# Side-chain changes in a minibinder against a Chitinimonas PqqD family protein

The target was the HPr-rel-A system PqqD family protein from Chitinimonas sp. BJB300, or possibly one domain of it.

Target sequence: MPLNVAMHQALWFTHSSFPLEIRSFDEDCLVFHPGAGDTFVLDAFSGFLLSLLSPAAQDGVQLTSLVAAGLGVAIDQSLHDQVDGCLSDLYGLGLIECDTQ

Starting binder sequence: RRKRPFSPEGQEALDEIEEIEREVEEIEAEPELSSEELEERIVDIIRRALRVISYIRRYSDDEEAKRIVRSILARLLIALREALQ

Modelled complex:
Amino acid sequence: MPLNVAMHQALWFTHSSFPLEIRSFDEDCLVFHPGAGDTFVLDAFSGFLLSLLSPAAQDGVQLTSLVAAGLGVAIDQSLHDQVDGCLSDLYGLGLIECDTQ
Amino acid sequence: RRKRPFSPEGQEALDEIEEIEREVEEIEAEPELSSEELEERIVDIIRRALRVISYIRRYSDDEEAKRIVRSILARLLIALREALQ
């Protein structure tokens, strides 16, 4: 596989062996990680982003497009930054993984 | 007796956690409730627990209280999944 700029875009995904249970309650999203036995309370945006990753791995560009379509908002740099920040936060919580290599 | 930060908001959150724990124990002890009654009760308790943890995050640094509420939420999610089957 040749290395190029596309290899620097992380492919994000949830752990397939222990599917997350995600449920929305108004402005909050409740996530249960059965493998770790942990429960997380996220805002609605983070929960929505996580639900887009549940069925399939996505990169940040794909996620931003899906978020824009799902929320009925324009794609702009602010939305890209929000998605990137949310991915970083979810990764830090151990709810998602990435594959850059 | 454990030492705790004393704030009116923090104590109110701890008191509500105790009420929620009792209600969860009642649900776990009453398996004869209909699925509809059980679901409605569990969802109501989940919403109250979410308000409590939001309150703790805003007005307190009590990590133990947050851990307790997250544990309660996990039990409620399990109960909700079973009620929906």
């Amino acid at each position: 596989m040749p290395l190029n700029v596309a290899m620097h875009q992380a492919l994000w995904f949830t752990h397939s062996s222990f599917p997350l249970e995600i449920r929305s309650f108004d402005e909050d999203c409740l996530v249960f990680h059965p493998g770790a036995g942990d429960t997380f309370v996220l805002d609605a945006f983070s929960g929505f982003l996580l639900s887009l990753l549940s069925p399939a791995a996505q990169d940040g560009v794909q996620l931003t497009s899906l978020v824009a379509a799902g929320l009925g908002v324009a794609i702009d740099q602010s939305l890209h930054d929000q998605v990137d920040g949310c991915l970083s936060d979810l990764y830090g919580l151990g709810l998602i993984e990435c594959d850059t290599q | 007796r454990r030492k705790r930060p004393f704030s009116p908001e923090g104590q109110e959150a701890l008191d509500e956690i105790e009420e929620i724990e009792r209600e969860v124990e009642e649900i776990e002890a009453e398996p004869e409730l209909s699925s509809e009654e059980l679901e409605e009760r569990i969802v109501d308790i989940i919403r109250r627990a979410l308000r409590v943890i939001s309150y703790i995050r805003r007005y307190s640094d009590d990590e133990e209280a947050k851990r307790i509420v997250r544990s309660i939420l996990a039990r409620l999610l399990i109960a909700l999944r079973e009620a929906l089957q």

All structures and binding effects here are model predictions, and experiments might show something different.

## Round 1: I46N

As long as I46N was included, the binder was predicted to underperform the reference, at this point the starting design. Ile46, on the binder's second helix, had packed against the target's Phe25, whereas the asparagine variant could not be placed reliably. A polar amide was probably a poor substitute for hydrocarbon against that ring.

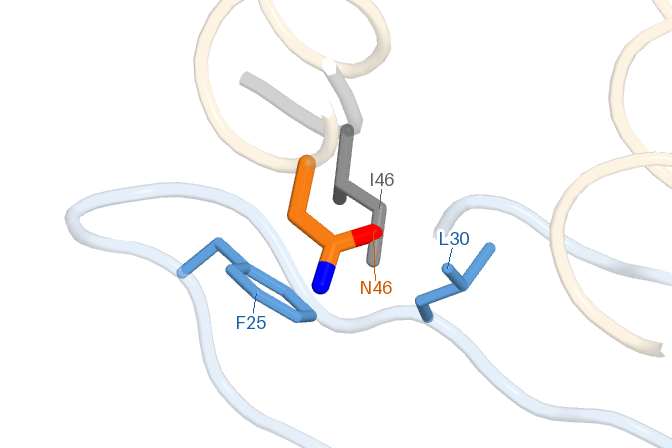
I46N near target Phe25 and Leu30, overlaid on the earlier pose, with the old side chain gray, the new one orange and target residues blue. In every panel, a dashed line is a polar contact in that particular model; the text goes by what most predictions agree on, which may be fewer bonds.

## Round 2: L50R

For L50R, the model expected binding to fall. Leu50, one turn along the same helix, had lain against the target's Phe25, Asp28 and Val41. The variant's position on the target was uncertain, but I suspect a long, charged side chain fitted badly between the two hydrophobic residues, even with an aspartate nearby.

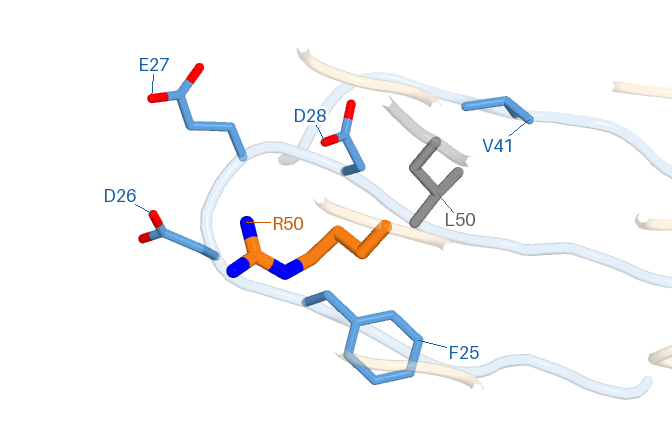
L50R with target Phe25, Asp26, Glu27, Asp28 and Val41.

## Round 3: L50A

The binder with L50A also fell short of the reference in the prediction, and had no dependable binding mode. Alanine added no charge, but it removed most of the side chain that had reached the target's Phe25, Asp28 and Val41. The site seemed to need nonpolar bulk, and Leu50 stayed.

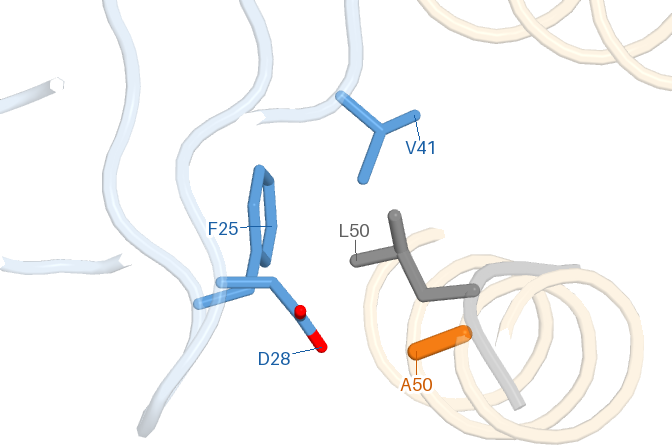
L50A overlaid on the earlier pose, beside target Phe25, Asp28 and Val41.

## Round 4: R57H + L73K

Under R57H + L73K, the predicted affinity moved downward. The binder's Arg57 had packed against the target's Val41 and hydrogen-bonded to its backbone, while Leu73, on the binder's third helix, had rested on target Leu30. Histidine may have lacked the reach, or lysine may have brought charge into a greasy contact. With both changed and the placement uncertain, I could not separate the two.

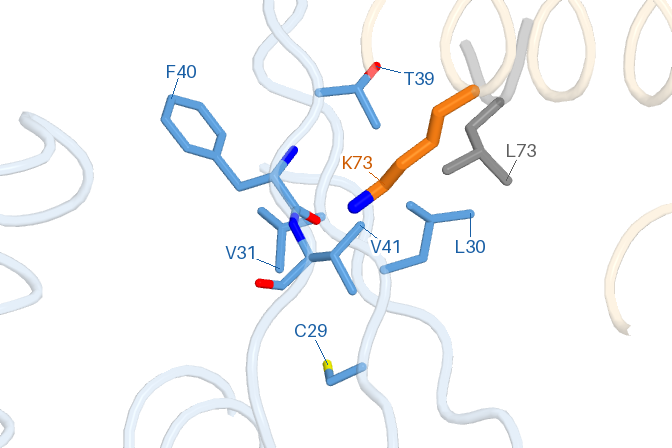
L73K overlaid on the earlier pose, with target residues including Leu30, Thr39 and Val41.

## Round 5: L80H + L84Q

Then came L80H + L84Q, which hurt predicted binding. On the binder's third helix, Leu80 had packed against the target's Arg23, and Leu84 had only grazed it. An arginine offers a hydrocarbon stem as well as a charge, and the more polar pair may have covered it less well. No trustworthy complex emerged to show which change mattered.

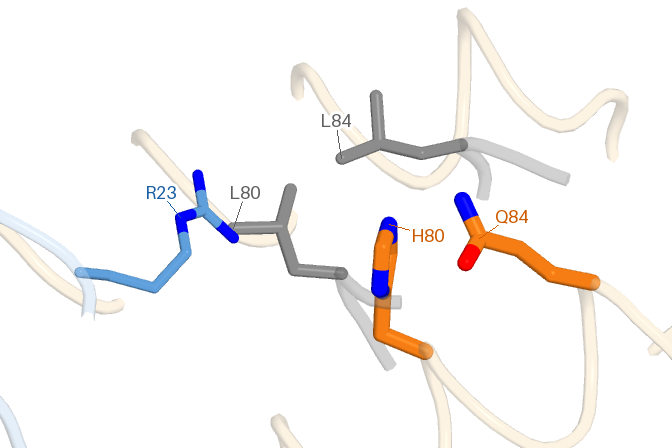
L80H + L84Q beside target Arg23.

## Round 6: R47K

With R47K included, the binder was predicted to track the reference closely. Lysine kept the salt bridge that the binder's Arg47 had made with Asp26, in a target loop, and binder Leu50 picked up a contact with target Leu30. Either positive side chain apparently served. With no clear advantage to lysine, Arg47 was retained.

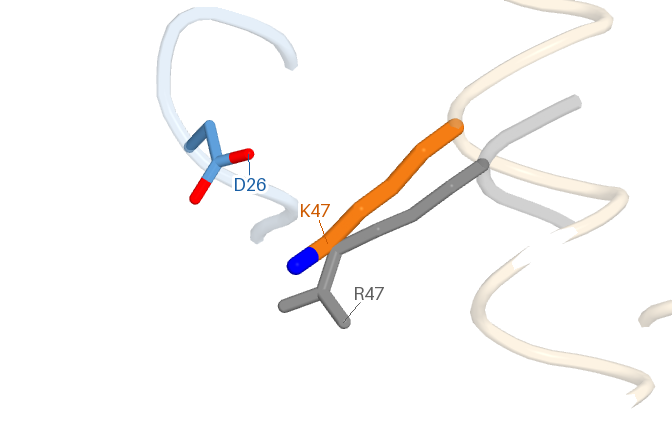
R47K beside target Asp26.

## Round 7: R70W

For R70W, the model expected weaker binding. Arg70, on the binder's third helix, had only brushed the target's Thr39, so there was little contact to lose and the old contacts did not explain the result. The tryptophan variant had no well-defined placement; perhaps its large, rigid ring was hard to accommodate.

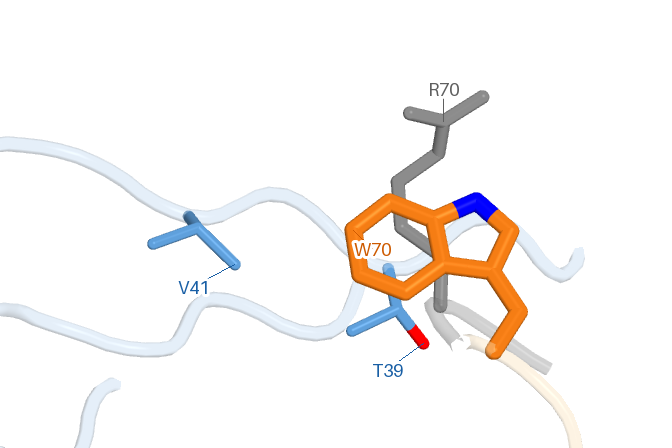
R70W near target Thr39 and Val41.

## Round 8: R57K + L84R

The binder with R57K + L84R underperformed the reference in the prediction and could not be positioned with certainty. Lysine kept the charge of binder Arg57 but lacked the guanidinium group, a likely partner for the backbone of target Val41. Meanwhile, arginine at binder position 84 put a positive charge near the target's Arg23. Either could have been responsible, and neither was kept.

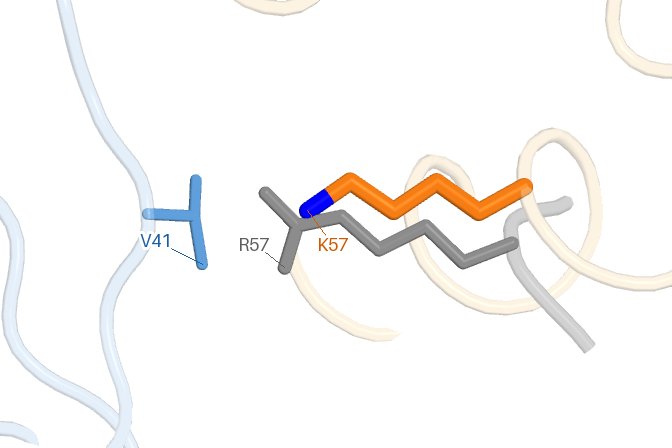
R57K beside target Val41.

## Round 9: S54R

Under S54R, the predicted affinity moved upward. Ser54, on the binder's second helix, had made no lasting contact with the target. Arginine reached across to form a salt bridge with the target's Asp28, apparently adding a charge pair without giving up any packing. This variant became the reference.

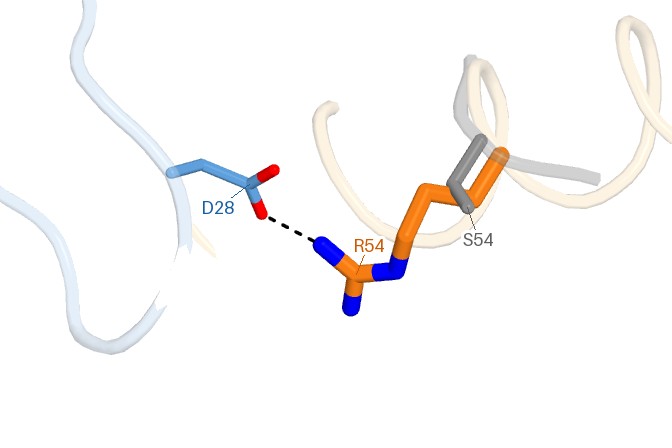
S54R beside target Asp28.

## Round 10: L80F

Next was L80F, which hurt predicted binding severely. The binder's Leu80 had packed against the target's Arg23, and on paper an aromatic ring can stack well on an arginine. Yet the model found no convincing arrangement for this complex. Since phenylalanine is still hydrophobic, size or shape seemed the likelier problem.

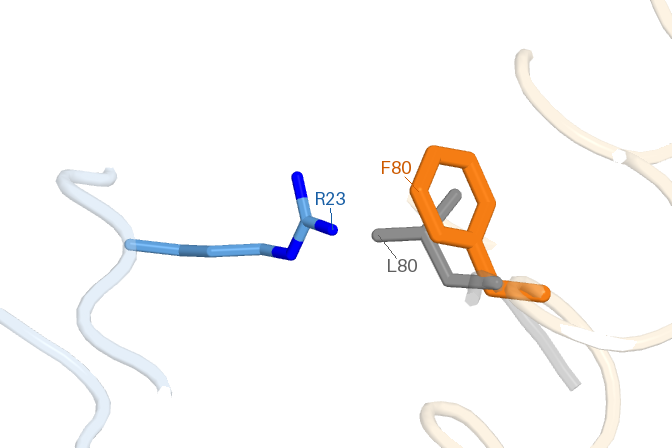
L80F overlaid on the earlier pose, beside target Arg23.

## Round 11: I46V

With I46V in place, the binder was predicted to underperform the reference. Valine kept the branched, nonpolar character of binder Ile46 but was one carbon smaller, and the variant's placement became unreliable. That carbon may have been needed to pack properly against the target's Phe25.

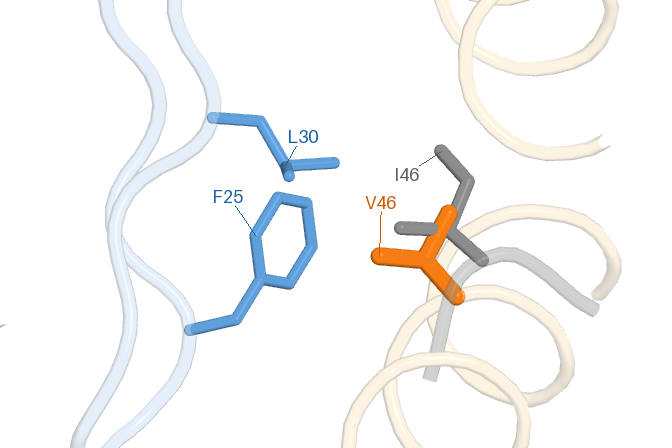
I46V near target Phe25 and Leu30.

## Round 12: R54V + L80Y

For R54V + L80Y, the model expected binding to fall sharply, and it gave no dependable complex. Valine could not make the salt bridge from binder position 54 to target Asp28, and tyrosine put another ring where binder Leu80 had met target Arg23. The result with phenylalanine made the ring a plausible culprit, but the shares were unknown. Arg54 and Leu80 both stayed.

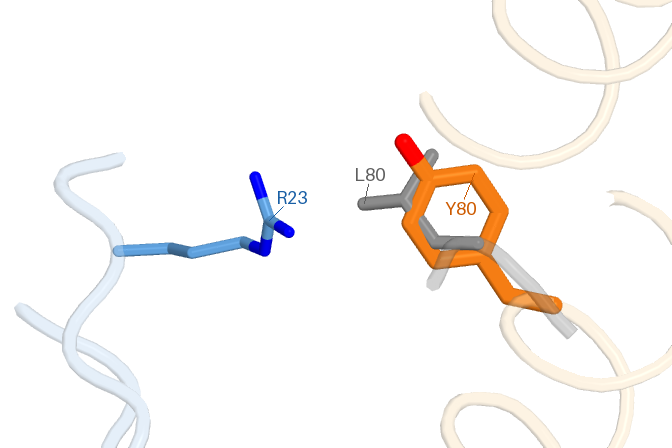
L80Y overlaid on the earlier pose, beside target Arg23.

## Round 13: R70H

The binder with R70H was predicted to outbind the reference. Where binder Arg70 had hardly met the target's Thr39, His70 hydrogen-bonded with it, in a network involving both backbone and side-chain atoms, and packed against target Phe40. A compact ring able to donate and accept hydrogen bonds appeared to suit this strand better than arginine or the bulkier tryptophan. His70 joined Arg54 in the new reference.

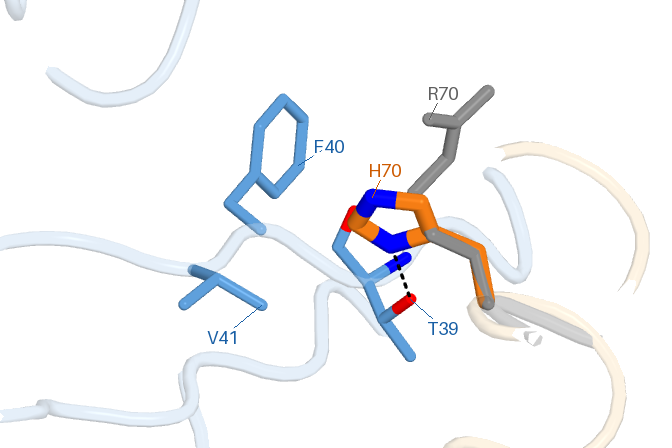
R70H with target Thr39, Phe40 and Val41.

## Round 14: H70L

Under H70L, the computed affinity moved downward. The binder lost its hydrogen bonds to the target's Thr39 and its packing on Phe40, leaving Leu70 in only glancing contact with target Thr39 and Val41. Leucine is roughly histidine's size, which suggested that the polar atoms and flat shape of the ring mattered. His70 was retained.

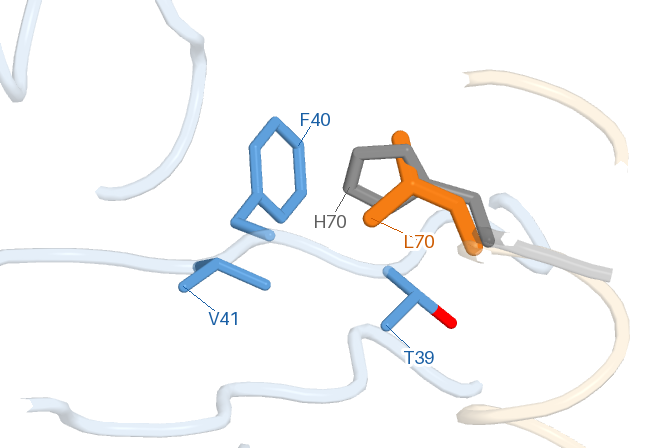
H70L with target Thr39, Phe40 and Val41.

## Round 15: I46L

That brought us to I46L, which hurt predicted binding badly. The binder's Leu46 still packed against the target's Phe25, and binder Arg47 gained a contact with the same ring, so the contacts did not account for the drop. Taken with asparagine and valine, the result suggested a need for isoleucine's particular size and branching.

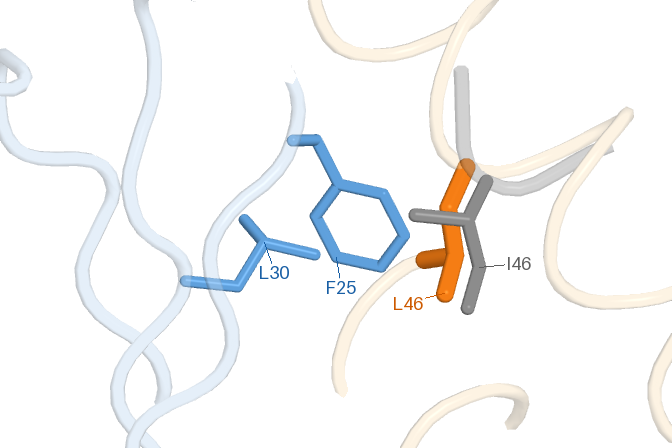
I46L near target Phe25 and Leu30.

## Round 16: R47Q + I53E

As long as R47Q + I53E was included, the binder was predicted to trail the reference. Binder Gln47 made a hydrogen bond to the target's Asp26 in place of the salt bridge. Binder Glu53 packed on target Val41, which Ile53 had only skimmed in this reference. Elsewhere, binder Leu77 gained contact with target Arg23, while His70 lost part of its hydrogen bonding to target Thr39.

The lost charge pair, an acid against a hydrophobic residue and the disturbance at His70 could each have contributed. Neither change was carried forward.

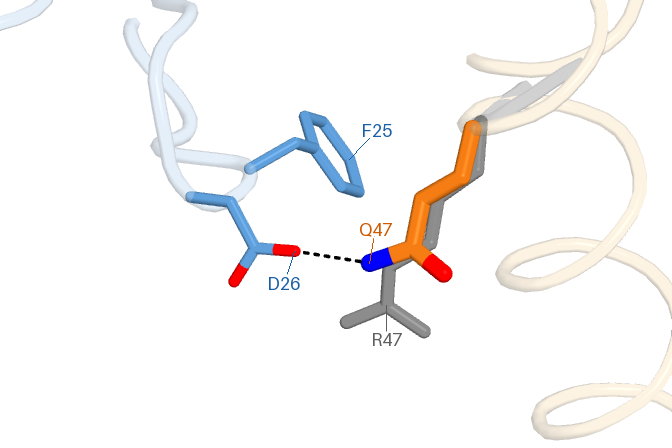
R47Q with target Phe25 and Asp26.

## Round 17: L50I + L77W

For L50I + L77W, the model expected binding to rise substantially. Binder Ile50 kept leucine's contacts with the target's Phe25, Asp28 and Val41. On the binder's third helix, Leu77 had packed against target Leu30 and Phe32; Trp77 held those, spread onto Arg23 and Glu21, and hydrogen-bonded to Glu21. Binder Leu73 also gained packing on target Thr39, while Arg54 gave up a salt bridge it had been making with target Glu27.

The indole looked well matched to this patch, offering a broad face for packing and an NH for the glutamate. Still, neither change was tried alone, so the gain belonged to the pair. Both entered the reference.

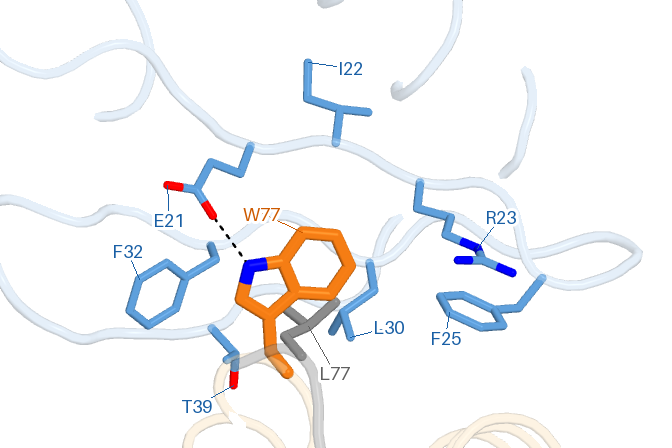
L77W with target residues including Glu21, Arg23, Leu30 and Phe32.

## Round 18: I78L

The binder with I78L roughly matched the reference in predicted binding. Leucine at this position on the binder's third helix packed against the target's Phe32, just as isoleucine had. This contact seemed tolerant of a shift in branching, and Ile78 stayed.

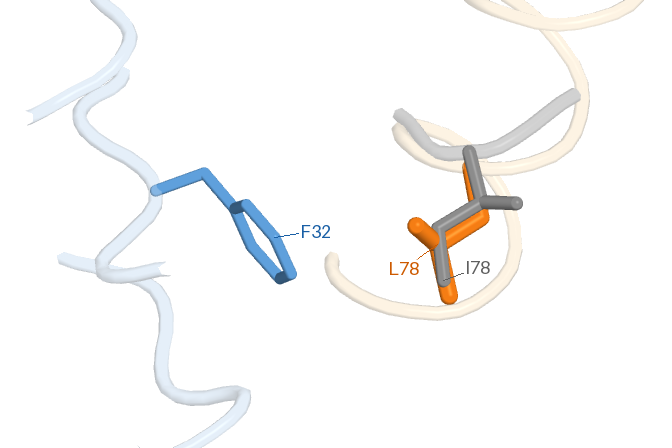
I78L beside target Phe32.

## The final design

The best design was the one from round 17, carrying L50I + S54R + R70H + L77W. It was predicted to bind far better than the starting design, and its interface was modelled with confidence.

Final binder sequence: RRKRPFSPEGQEALDEIEEIEREVEEIEAEPELSSEELEERIVDIIRRAIRVIRYIRRYSDDEEAKRIVHSILARLWIALREALQ

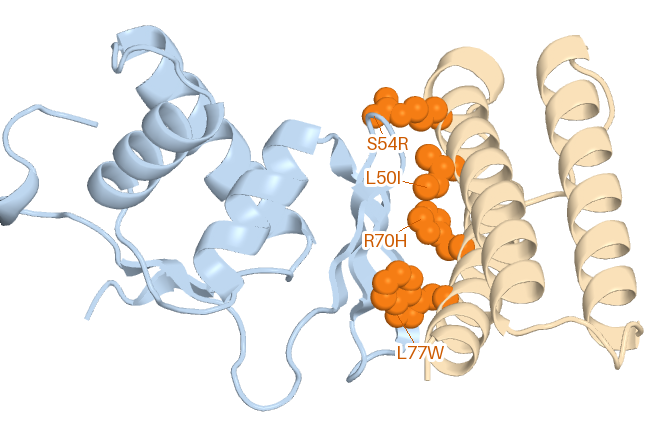
The whole final complex, with the target pale blue, the binder pale orange and the side chains that differ from the start as orange spheres.

## What the predictions favored against this target

The predictions favored two helices laid across the target's strands, with closely fitted hydrophobic side chains. On the binder's second helix, Val43, Ile46, Arg47 and Ile50 gathered around target Phe25, and Ile50 and Ile53 covered target Val41. Position 46 preferred isoleucine to everything tried, even valine and leucine. Position 50 worked with leucine or, alongside Trp77, isoleucine, and did poorly with alanine or arginine.

On the third helix, the favored binder had Leu73 against target Leu30 and Thr39, Trp77 spanning target Glu21, Arg23, Leu30 and Phe32, and isoleucine or leucine at 78 against Phe32. Leucine was the best residue tried at binder position 80, facing target Arg23. Aromatic rings there accompanied large predicted losses.

Around this packing, the model favored positive charges opposite the target's acids: arginine or lysine at binder position 47 for Asp26, and arginine at 54 for Asp28. Binder Arg81 paired with target Glu21, though it was never varied. Histidine at binder position 70 was favored for hydrogen bonding to target Thr39, with tryptophan and leucine best avoided. Binder Arg57, bonded to the backbone of target Val41, also looked worth keeping, as did nonpolar residues at 53, 73 and 84, although those positions were only ever changed in pairs.